The target is YhfU, an uncharacterized protein from Escherichia coli O6:H1: MKKIGVAGLQREQIKKTIEATAPGCFEVFIHNDMEAAMKVKSGQLDYYIGACNTGAGAALSIAIAVIGYNKSCTIAKPGIKAKDEHIAKMIAEGKVAFGLSVEHVEHAIPMLINHLK

The starting design is an 84-residue minibinder: QRELTKKDIKYLNAFEKLSEKLDKVFYKTGFEEAVDVLEEMGYRMYNADDKKEALKEIAKEYSEYFKGRNKEAAEVLEEFKKQV

The two are predicted to dock like this:
Amino acid sequence: MKKIGVAGLQREQIKKTIEATAPGCFEVFIHNDMEAAMKVKSGQLDYYIGACNTGAGAALSIAIAVIGYNKSCTIAKPGIKAKDEHIAKMIAEGKVAFGLSVEHVEHAIPMLINHLK
Amino acid sequence: QRELTKKDIKYLNAFEKLSEKLDKVFYKTGFEEAVDVLEEMGYRMYNADDKKEALKEIAKEYSEYFKGRNKEAAEVLEEFKKQV
Repeated sequence: MKKIGVAGLQREQIKKTIEATAPGCFEVFIHNDMEAAMKVKSGQLDYYIGACNTGAGAALSIAIAVIGYNKSCTIAKPGIKAKDEHIAKMIAEGKVAFGLSVEHVEHAIPMLINHLK
Repeated sequence: QRELTKKDIKYLNAFEKLSEKLDKVFYKTGFEEAVDVLEEMGYRMYNADDKKEALKEIAKEYSEYFKGRNKEAAEVLEEFKKQV
């Protein structure tokens, strides 16, 4: 069972959305930004999801600083929804840390989770 | 990146706090390049052997860059510069 660390804004809502989208597929842990990023780096978590205002605020910038730019991406920005083909491409490229603008949680999280399961 | 020390983690936590403040400011002011800037800062922190010095350089350089471009971002960076 894959393990997801959730940090940043609306992290309780993101956890609920993951569990609703893919019941029984993931263990979901609420962490602060640094804790989640460190656990992905060490292999204790498979994925990092962090929401912020811009899509690359504290949640994603710390993931980049700890895990690496080549493992991290933004999937949704203010006024720009996540795109299914972009998420598929990012996952194919080996991305494991995903930042998003908090305004897109209800749309972007189900889309992302359906690709990760 | 080499194994992270306690000193590295201290300055990464400070960077997280700076990034949180900048995230709010960039969103409030509608700064279109917010993601590019925040990702670049993260990349510089990742690659730096001396996380303290990298953070000091980021604060200094971006404070100067936003002067005349985004007053609120420059103010956040100037205040942060005093703490590092």

The target site combines a loop running from Asn53 to Gly57 with a largely nonpolar helical surface that includes Met34, Ile62, Ile64 and Ala65. The target's Asp33 adds a negative charge. The binder meets this site mainly with its first two helices. Every structure and binding effect described here is computed, not measured.

How does Leu12Met + Asp23Met alter the way the binder recognises the target? Predicted recognition worsens greatly, so the starting design remains the incumbent, the best so far. In the first helix, Leu12 originally rests against target Met34 and Ile62, while Asp23 hydrogen-bonds to target Asn53 and Thr54. The candidate has no reliable pose, plausibly because methionine cannot replace those bonds.

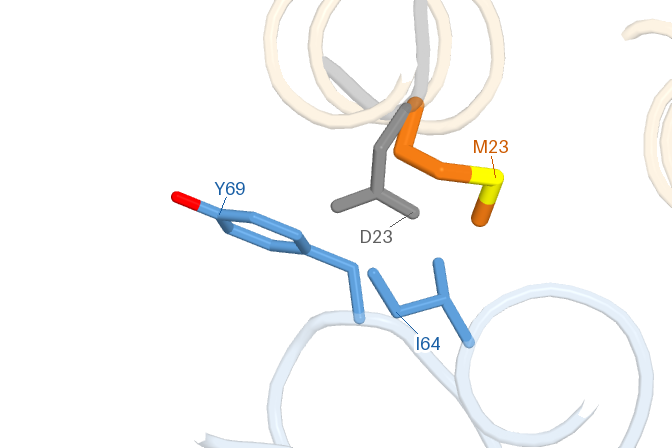
Asp23Met near target Ile64 and Tyr69, with the old binder laid onto the new pose, the old side chain gray, the new one orange and target residues blue. Each close-up shows one of several predicted models, with close polar atoms joined by dashes; the text counts only contacts that most of the models share.

Does Glu16Met + Tyr43Ile weaken or strengthen association with the target? It strengthens the predicted association and becomes the incumbent. Met16, in the first helix, removes a negative charge beside target Asp33 and reaches target Met34. Ile43, in the second, keeps target Tyr69 and adds Ile64. Less repulsion and more nonpolar packing may both help, but neither mutation is tested alone.

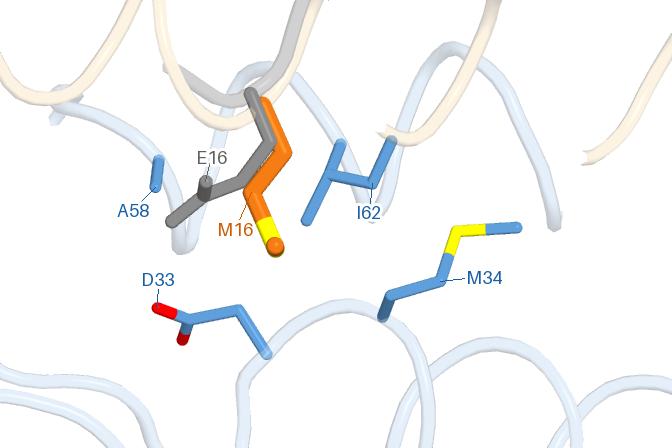
Glu16Met with target Asp33, Met34, Ala58 and Ile62.

Does Met45Arg + Tyr46Trp leave binding unchanged? No, predicted binding drops sharply, and the pair is discarded. In the incumbent's second helix, Met45 grazes target Ala65 and Tyr46 lies along target Ile64 to Gly68. The candidate cannot be placed with confidence, so blaming the added charge or bulk would be a guess.

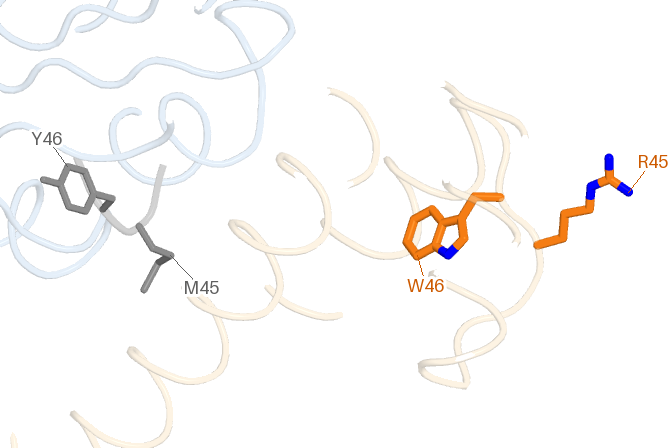
Tyr46Trp and Met45Arg, with the old binder laid onto the new pose.

Does Asn13Trp + Asp23Thr + Tyr46Trp undermine what the incumbent does well? Yes, predicted binding is far worse, with no dependable pose, and the incumbent stays. Asn13, in the first helix, only brushes target Met34, whereas Asp23 and Tyr46 are closely engaged. Threonine may fail to reproduce aspartate's hydrogen bonds, though either tryptophan could also be responsible.

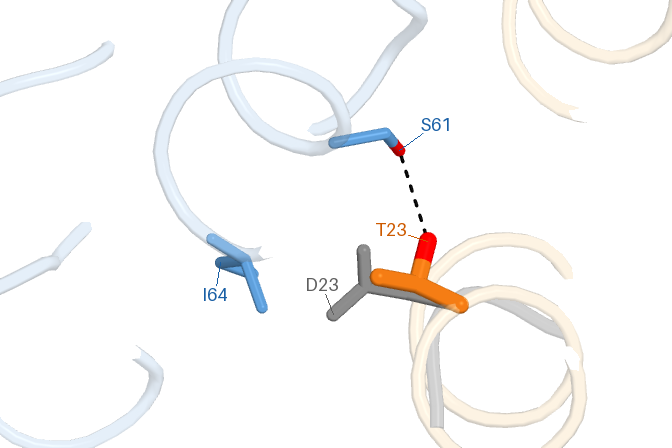
Asp23Thr near target Ser61 and Ile64, with the old binder laid onto the new pose.

How does Ile43Met + Ala59Ser affect recognition? Predicted recognition is essentially unchanged, and neither mutation is kept. Methionine covers target Ile64 and Tyr69 as isoleucine does, suggesting that either nonpolar side chain serves. Binder position 59, in the third helix, has no lasting target contact before or after.

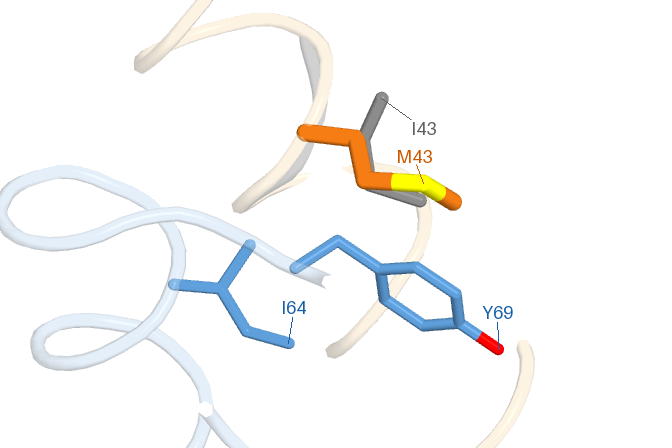
Ile43Met with target Ile64 and Tyr69.

Does Gln1Ser + Ser19Thr + Tyr46His weaken or strengthen the association? It does neither appreciably in the prediction, so the incumbent stands. At the binder's tip, Ser1 loses a hydrogen bond to the backbone of target Val66, while Thr19 in the first helix preserves one to target Ser61. His46 packs less widely than tyrosine but bonds to the backbone of target Ile64 and Ala65, perhaps compensating.

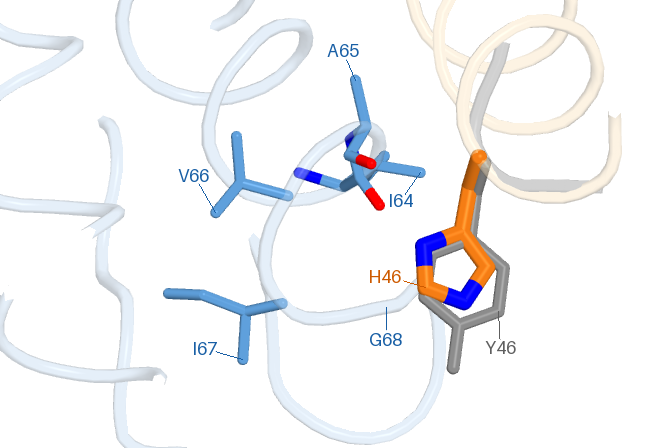
Tyr46His with the target stretch from Ile64 to Gly68.

Does Phe15Leu + Glu32Lys + Tyr46Gln leave binding unchanged? No, predicted binding rises slightly, and all three mutations carry forward. Leu15, in the first helix, keeps target Ser61 and trades Ala65 for Ile62. Gln46 gives up some packing but hydrogen-bonds to the backbone of target Tyr69. Binder loop position 32 makes no steady contact either way. The small gain cannot be assigned to one mutation.

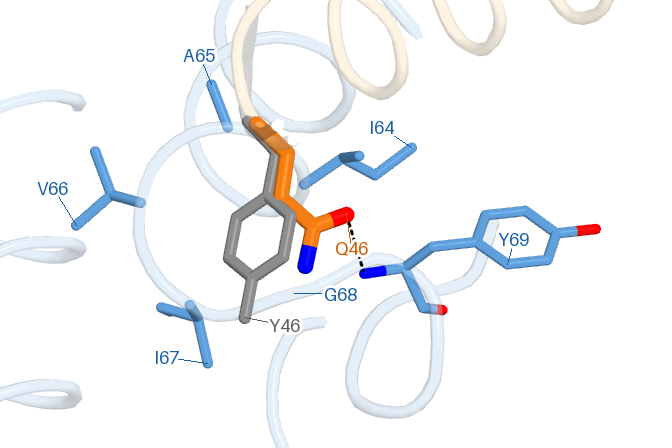
Tyr46Gln with the target stretch from Ile64 to Tyr69.

Does Leu12Ile + Gly42Gln undermine the incumbent's strengths? Yes, modelled binding suffers badly, and the pair is dropped. Ile12 keeps target Met34 and adds Ala65. In the second helix, Gln42 presses on target Ser61 and Ile64, which glycine only skims, and bonds to the backbone of target Ala56. Meanwhile binder Leu4 loses target Met38 and Lys41, and binder Leu15 loses target Ser61. The new bulk may shift the binder out of a close fit.

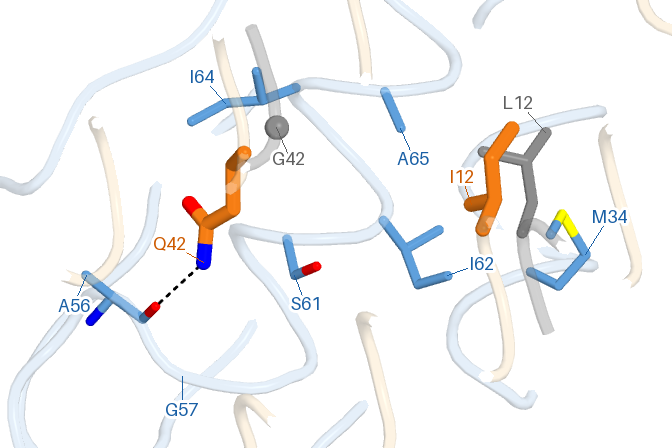
Gly42Gln and Leu12Ile with target residues including Met34, Ala56, Ser61, Ile64 and Ala65.

How does Lys24Gln + Ile43Leu alter recognition? Computed recognition stays about the same, and the incumbent remains. Position 24 in the binder's first helix hardly reaches target Asn53 with either side chain. Leu43 retains target Tyr69 but loses Ile64, suggesting that this contact is dispensable.

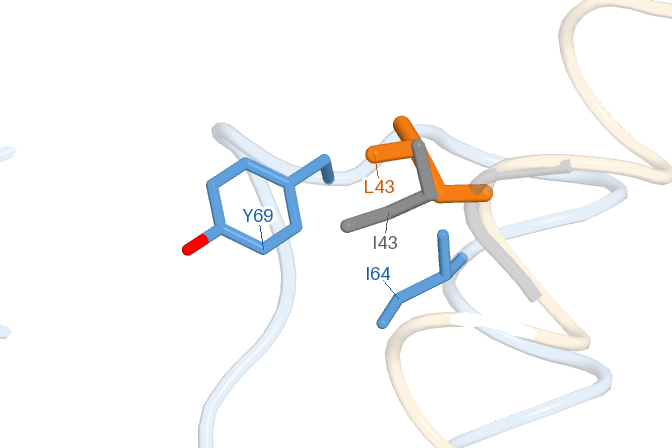
Ile43Leu with target Ile64 and Tyr69.

Does Glu20Gln + Gln46Glu + Leu77Tyr weaken or strengthen the association? It is predicted to do neither, and is not adopted. Gln20, in the first helix, removes a like charge near target Asp33 while still touching target Ala58. Glu46 keeps the bond to the backbone of target Tyr69, and position 77 in the binder's fourth helix stays out of the interface. Easing that repulsion brings no net benefit in this combination.

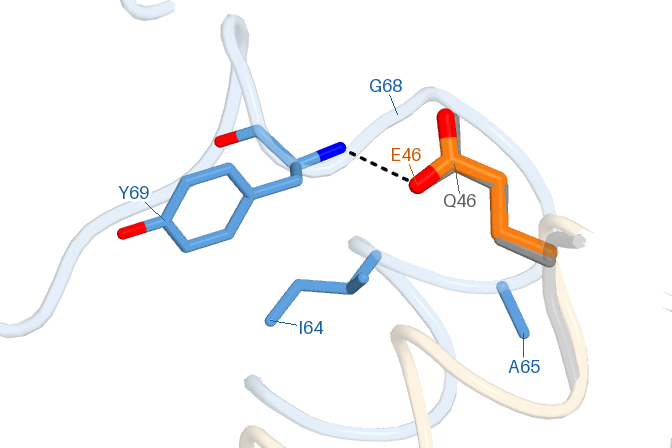
Gln46Glu with target Ile64, Ala65, Gly68 and Tyr69.

Does Met16Lys + Tyr27Val leave binding unchanged? No, predicted binding falls steeply, and the incumbent holds. Lys16 forms a salt bridge with target Asp33 but loses target Met34. Further along the first helix, Val27 keeps target Asn53 but lacks tyrosine's reach to target Pro78. Lost packing at either position may outweigh the new charge pair.

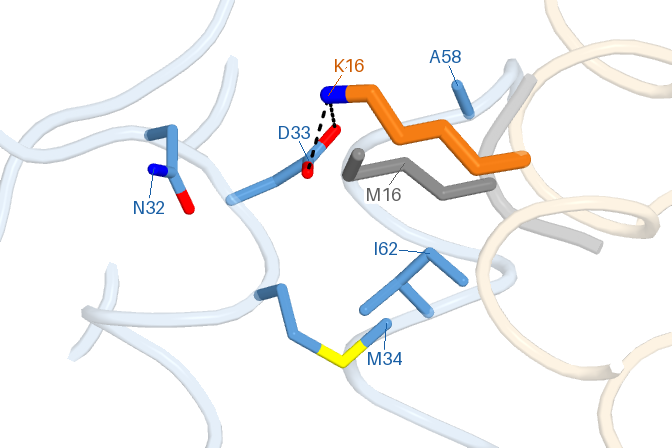
Met16Lys with target Asn32, Asp33, Met34, Ala58 and Ile62.

Does Leu38Phe + Lys81Glu undermine what the incumbent already achieves? No, it builds on it, improving predicted binding and becoming the new incumbent. In the second helix, Phe38 keeps leucine's contacts with target Ala56 and Gly57 and extends to Leu60 and Ser61. Position 81, in the binder's fourth helix, has no steady target contact in either form. The ring's wider coverage is a plausible explanation, although it is not tested separately.

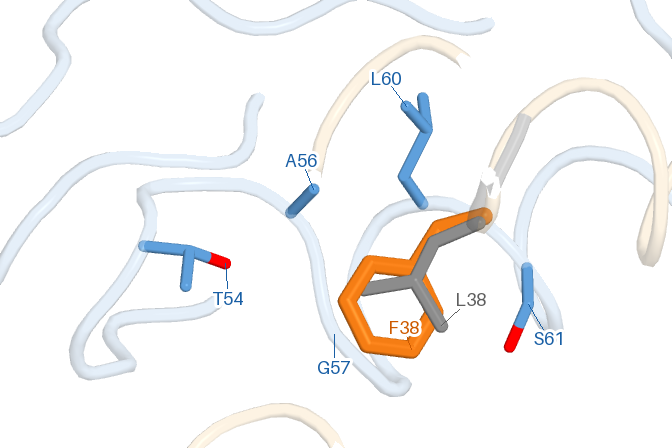
Leu38Phe with target Thr54, Ala56, Gly57, Leu60 and Ser61.

How does Ser19Gln + Phe38Thr change recognition? Predicted recognition is about the same, so the incumbent is retained. Gln19 replaces the hydrogen bond to target Ser61 with packing. Thr38 loses target Gly57 but still touches Ala56, Leu60 and Ser61. An aromatic ring therefore seems unnecessary here, at least alongside the longer Gln19.

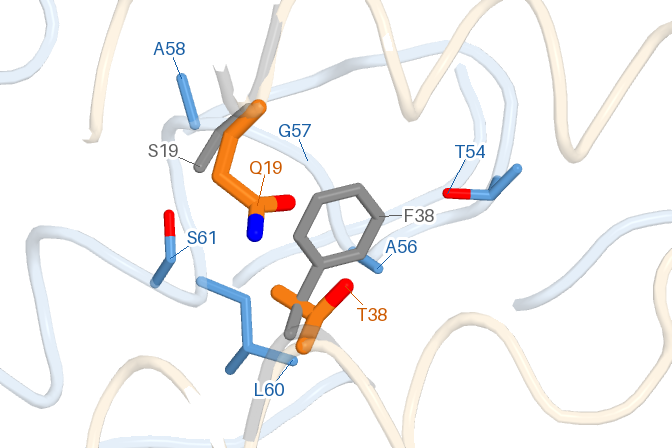
Phe38Thr and Ser19Gln with target residues including Ala56, Gly57, Ala58, Leu60 and Ser61.

Does Ile43Tyr + Gln46Tyr weaken or strengthen the association? It does neither in the model, and the restored tyrosines are not kept. Tyr43 only grazes target Tyr69, where isoleucine packs, while Tyr46 spreads beyond target Ala65 to Ile64, Val66 and Gly68. The changes may offset each other, or both may matter little.

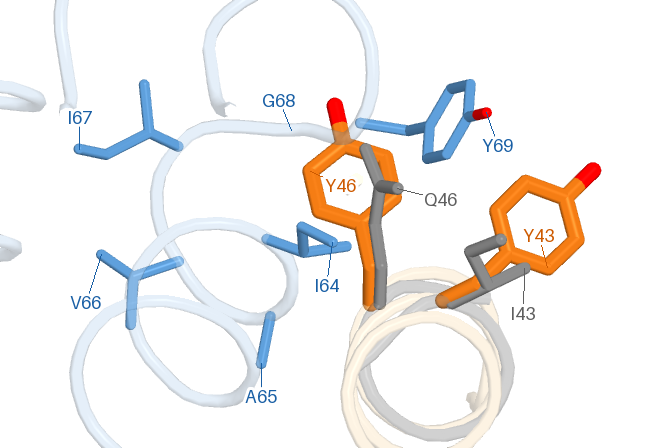
Gln46Tyr and Ile43Tyr with the target stretch from Ile64 to Tyr69.

Does Leu15Phe + Met16Glu leave binding unchanged? Yes, predicted binding is much the same, and the incumbent stays. Phe15 touches target Ser61 and Ile62 as leucine does. Glu16 brings back the like charge beside target Asp33 but now hydrogen-bonds to the backbone of target Asp33 and Met34. These bonds may offset the repulsion, which cautions against crediting the earlier gain to charge removal alone.

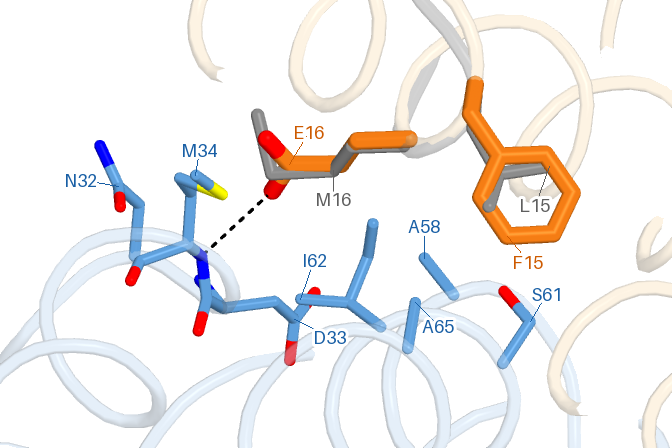
Met16Glu and Leu15Phe with target residues including Asp33, Met34, Ser61 and Ile62.

Does Asp23Met + Phe26Ser + Ala34Glu undermine the incumbent's fit? Yes, predicted binding is far poorer, and the candidate is set aside. Met23 bonds to target Thr54 through its own backbone but lacks aspartate's side-chain bonds to that loop. Ser26, in the first helix, loses a faint contact with target Thr54, and Glu34, in the second, merely brushes the threonine on which alanine rests. Losing the aspartate's network is a likely cause, though its partners may contribute.

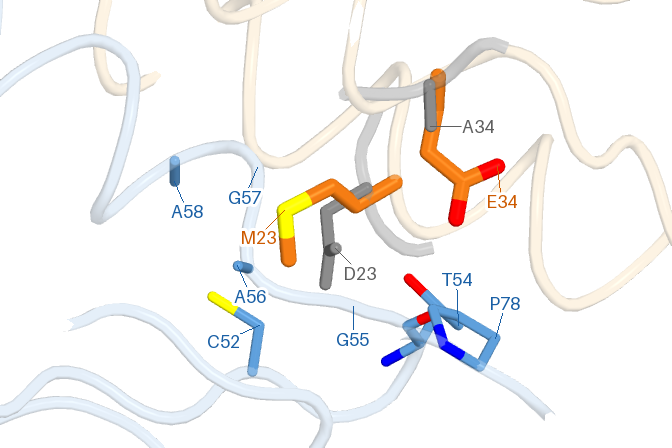
Asp23Met and Ala34Glu with target residues including Cys52, Thr54, Gly57 and Pro78.

The best design overall carries Phe15Leu + Glu16Met + Glu32Lys + Leu38Phe + Tyr43Ile + Tyr46Gln + Lys81Glu. Its interface is modelled with confidence, and it is predicted to bind far better than the start.

Its sequence is: QRELTKKDIKYLNALMKLSEKLDKVFYKTGFKEAVDVFEEMGIRMQNADDKKEALKEIAKEYSEYFKGRNKEAAEVLEEFEKQV

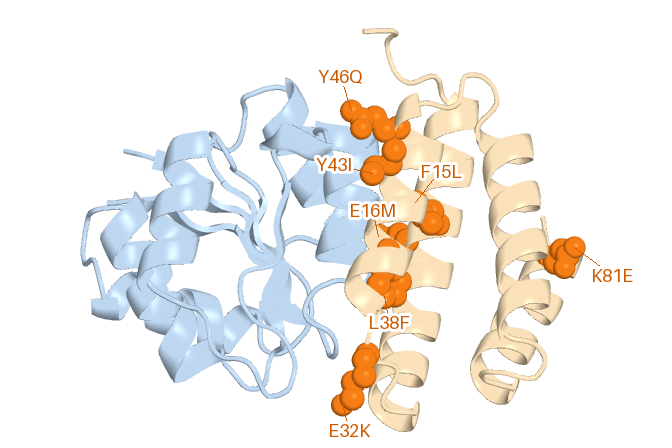
The whole final complex, with the target pale blue, the binder pale orange and side chains that differ from the start as orange spheres.

The predictions favor a polar anchor surrounded by nonpolar packing. Binder Asp23 appears to be that anchor, bonding to both backbone and side chains of target Asn53 and Thr54. Every candidate replacing it fares far worse, though always with other mutations present. Around it, the best design sets Tyr27 against target Pro78, Phe38 across target Ala56, Gly57, Leu60 and Ser61, and Leu12, Leu15 and Met16 over the patch formed by target Met34 and Ile62.

The predictions allow more freedom at binder position 43, which accepts several hydrophobic side chains, and at 46, which accepts tyrosine, histidine, glutamine or glutamate. They disfavor the combinations that put tryptophan at binder position 46, enlarge Gly42, or pair Lys16 with Val27. A new salt bridge or hydrogen bond is no guarantee of better predicted binding when existing packing is lost along with it.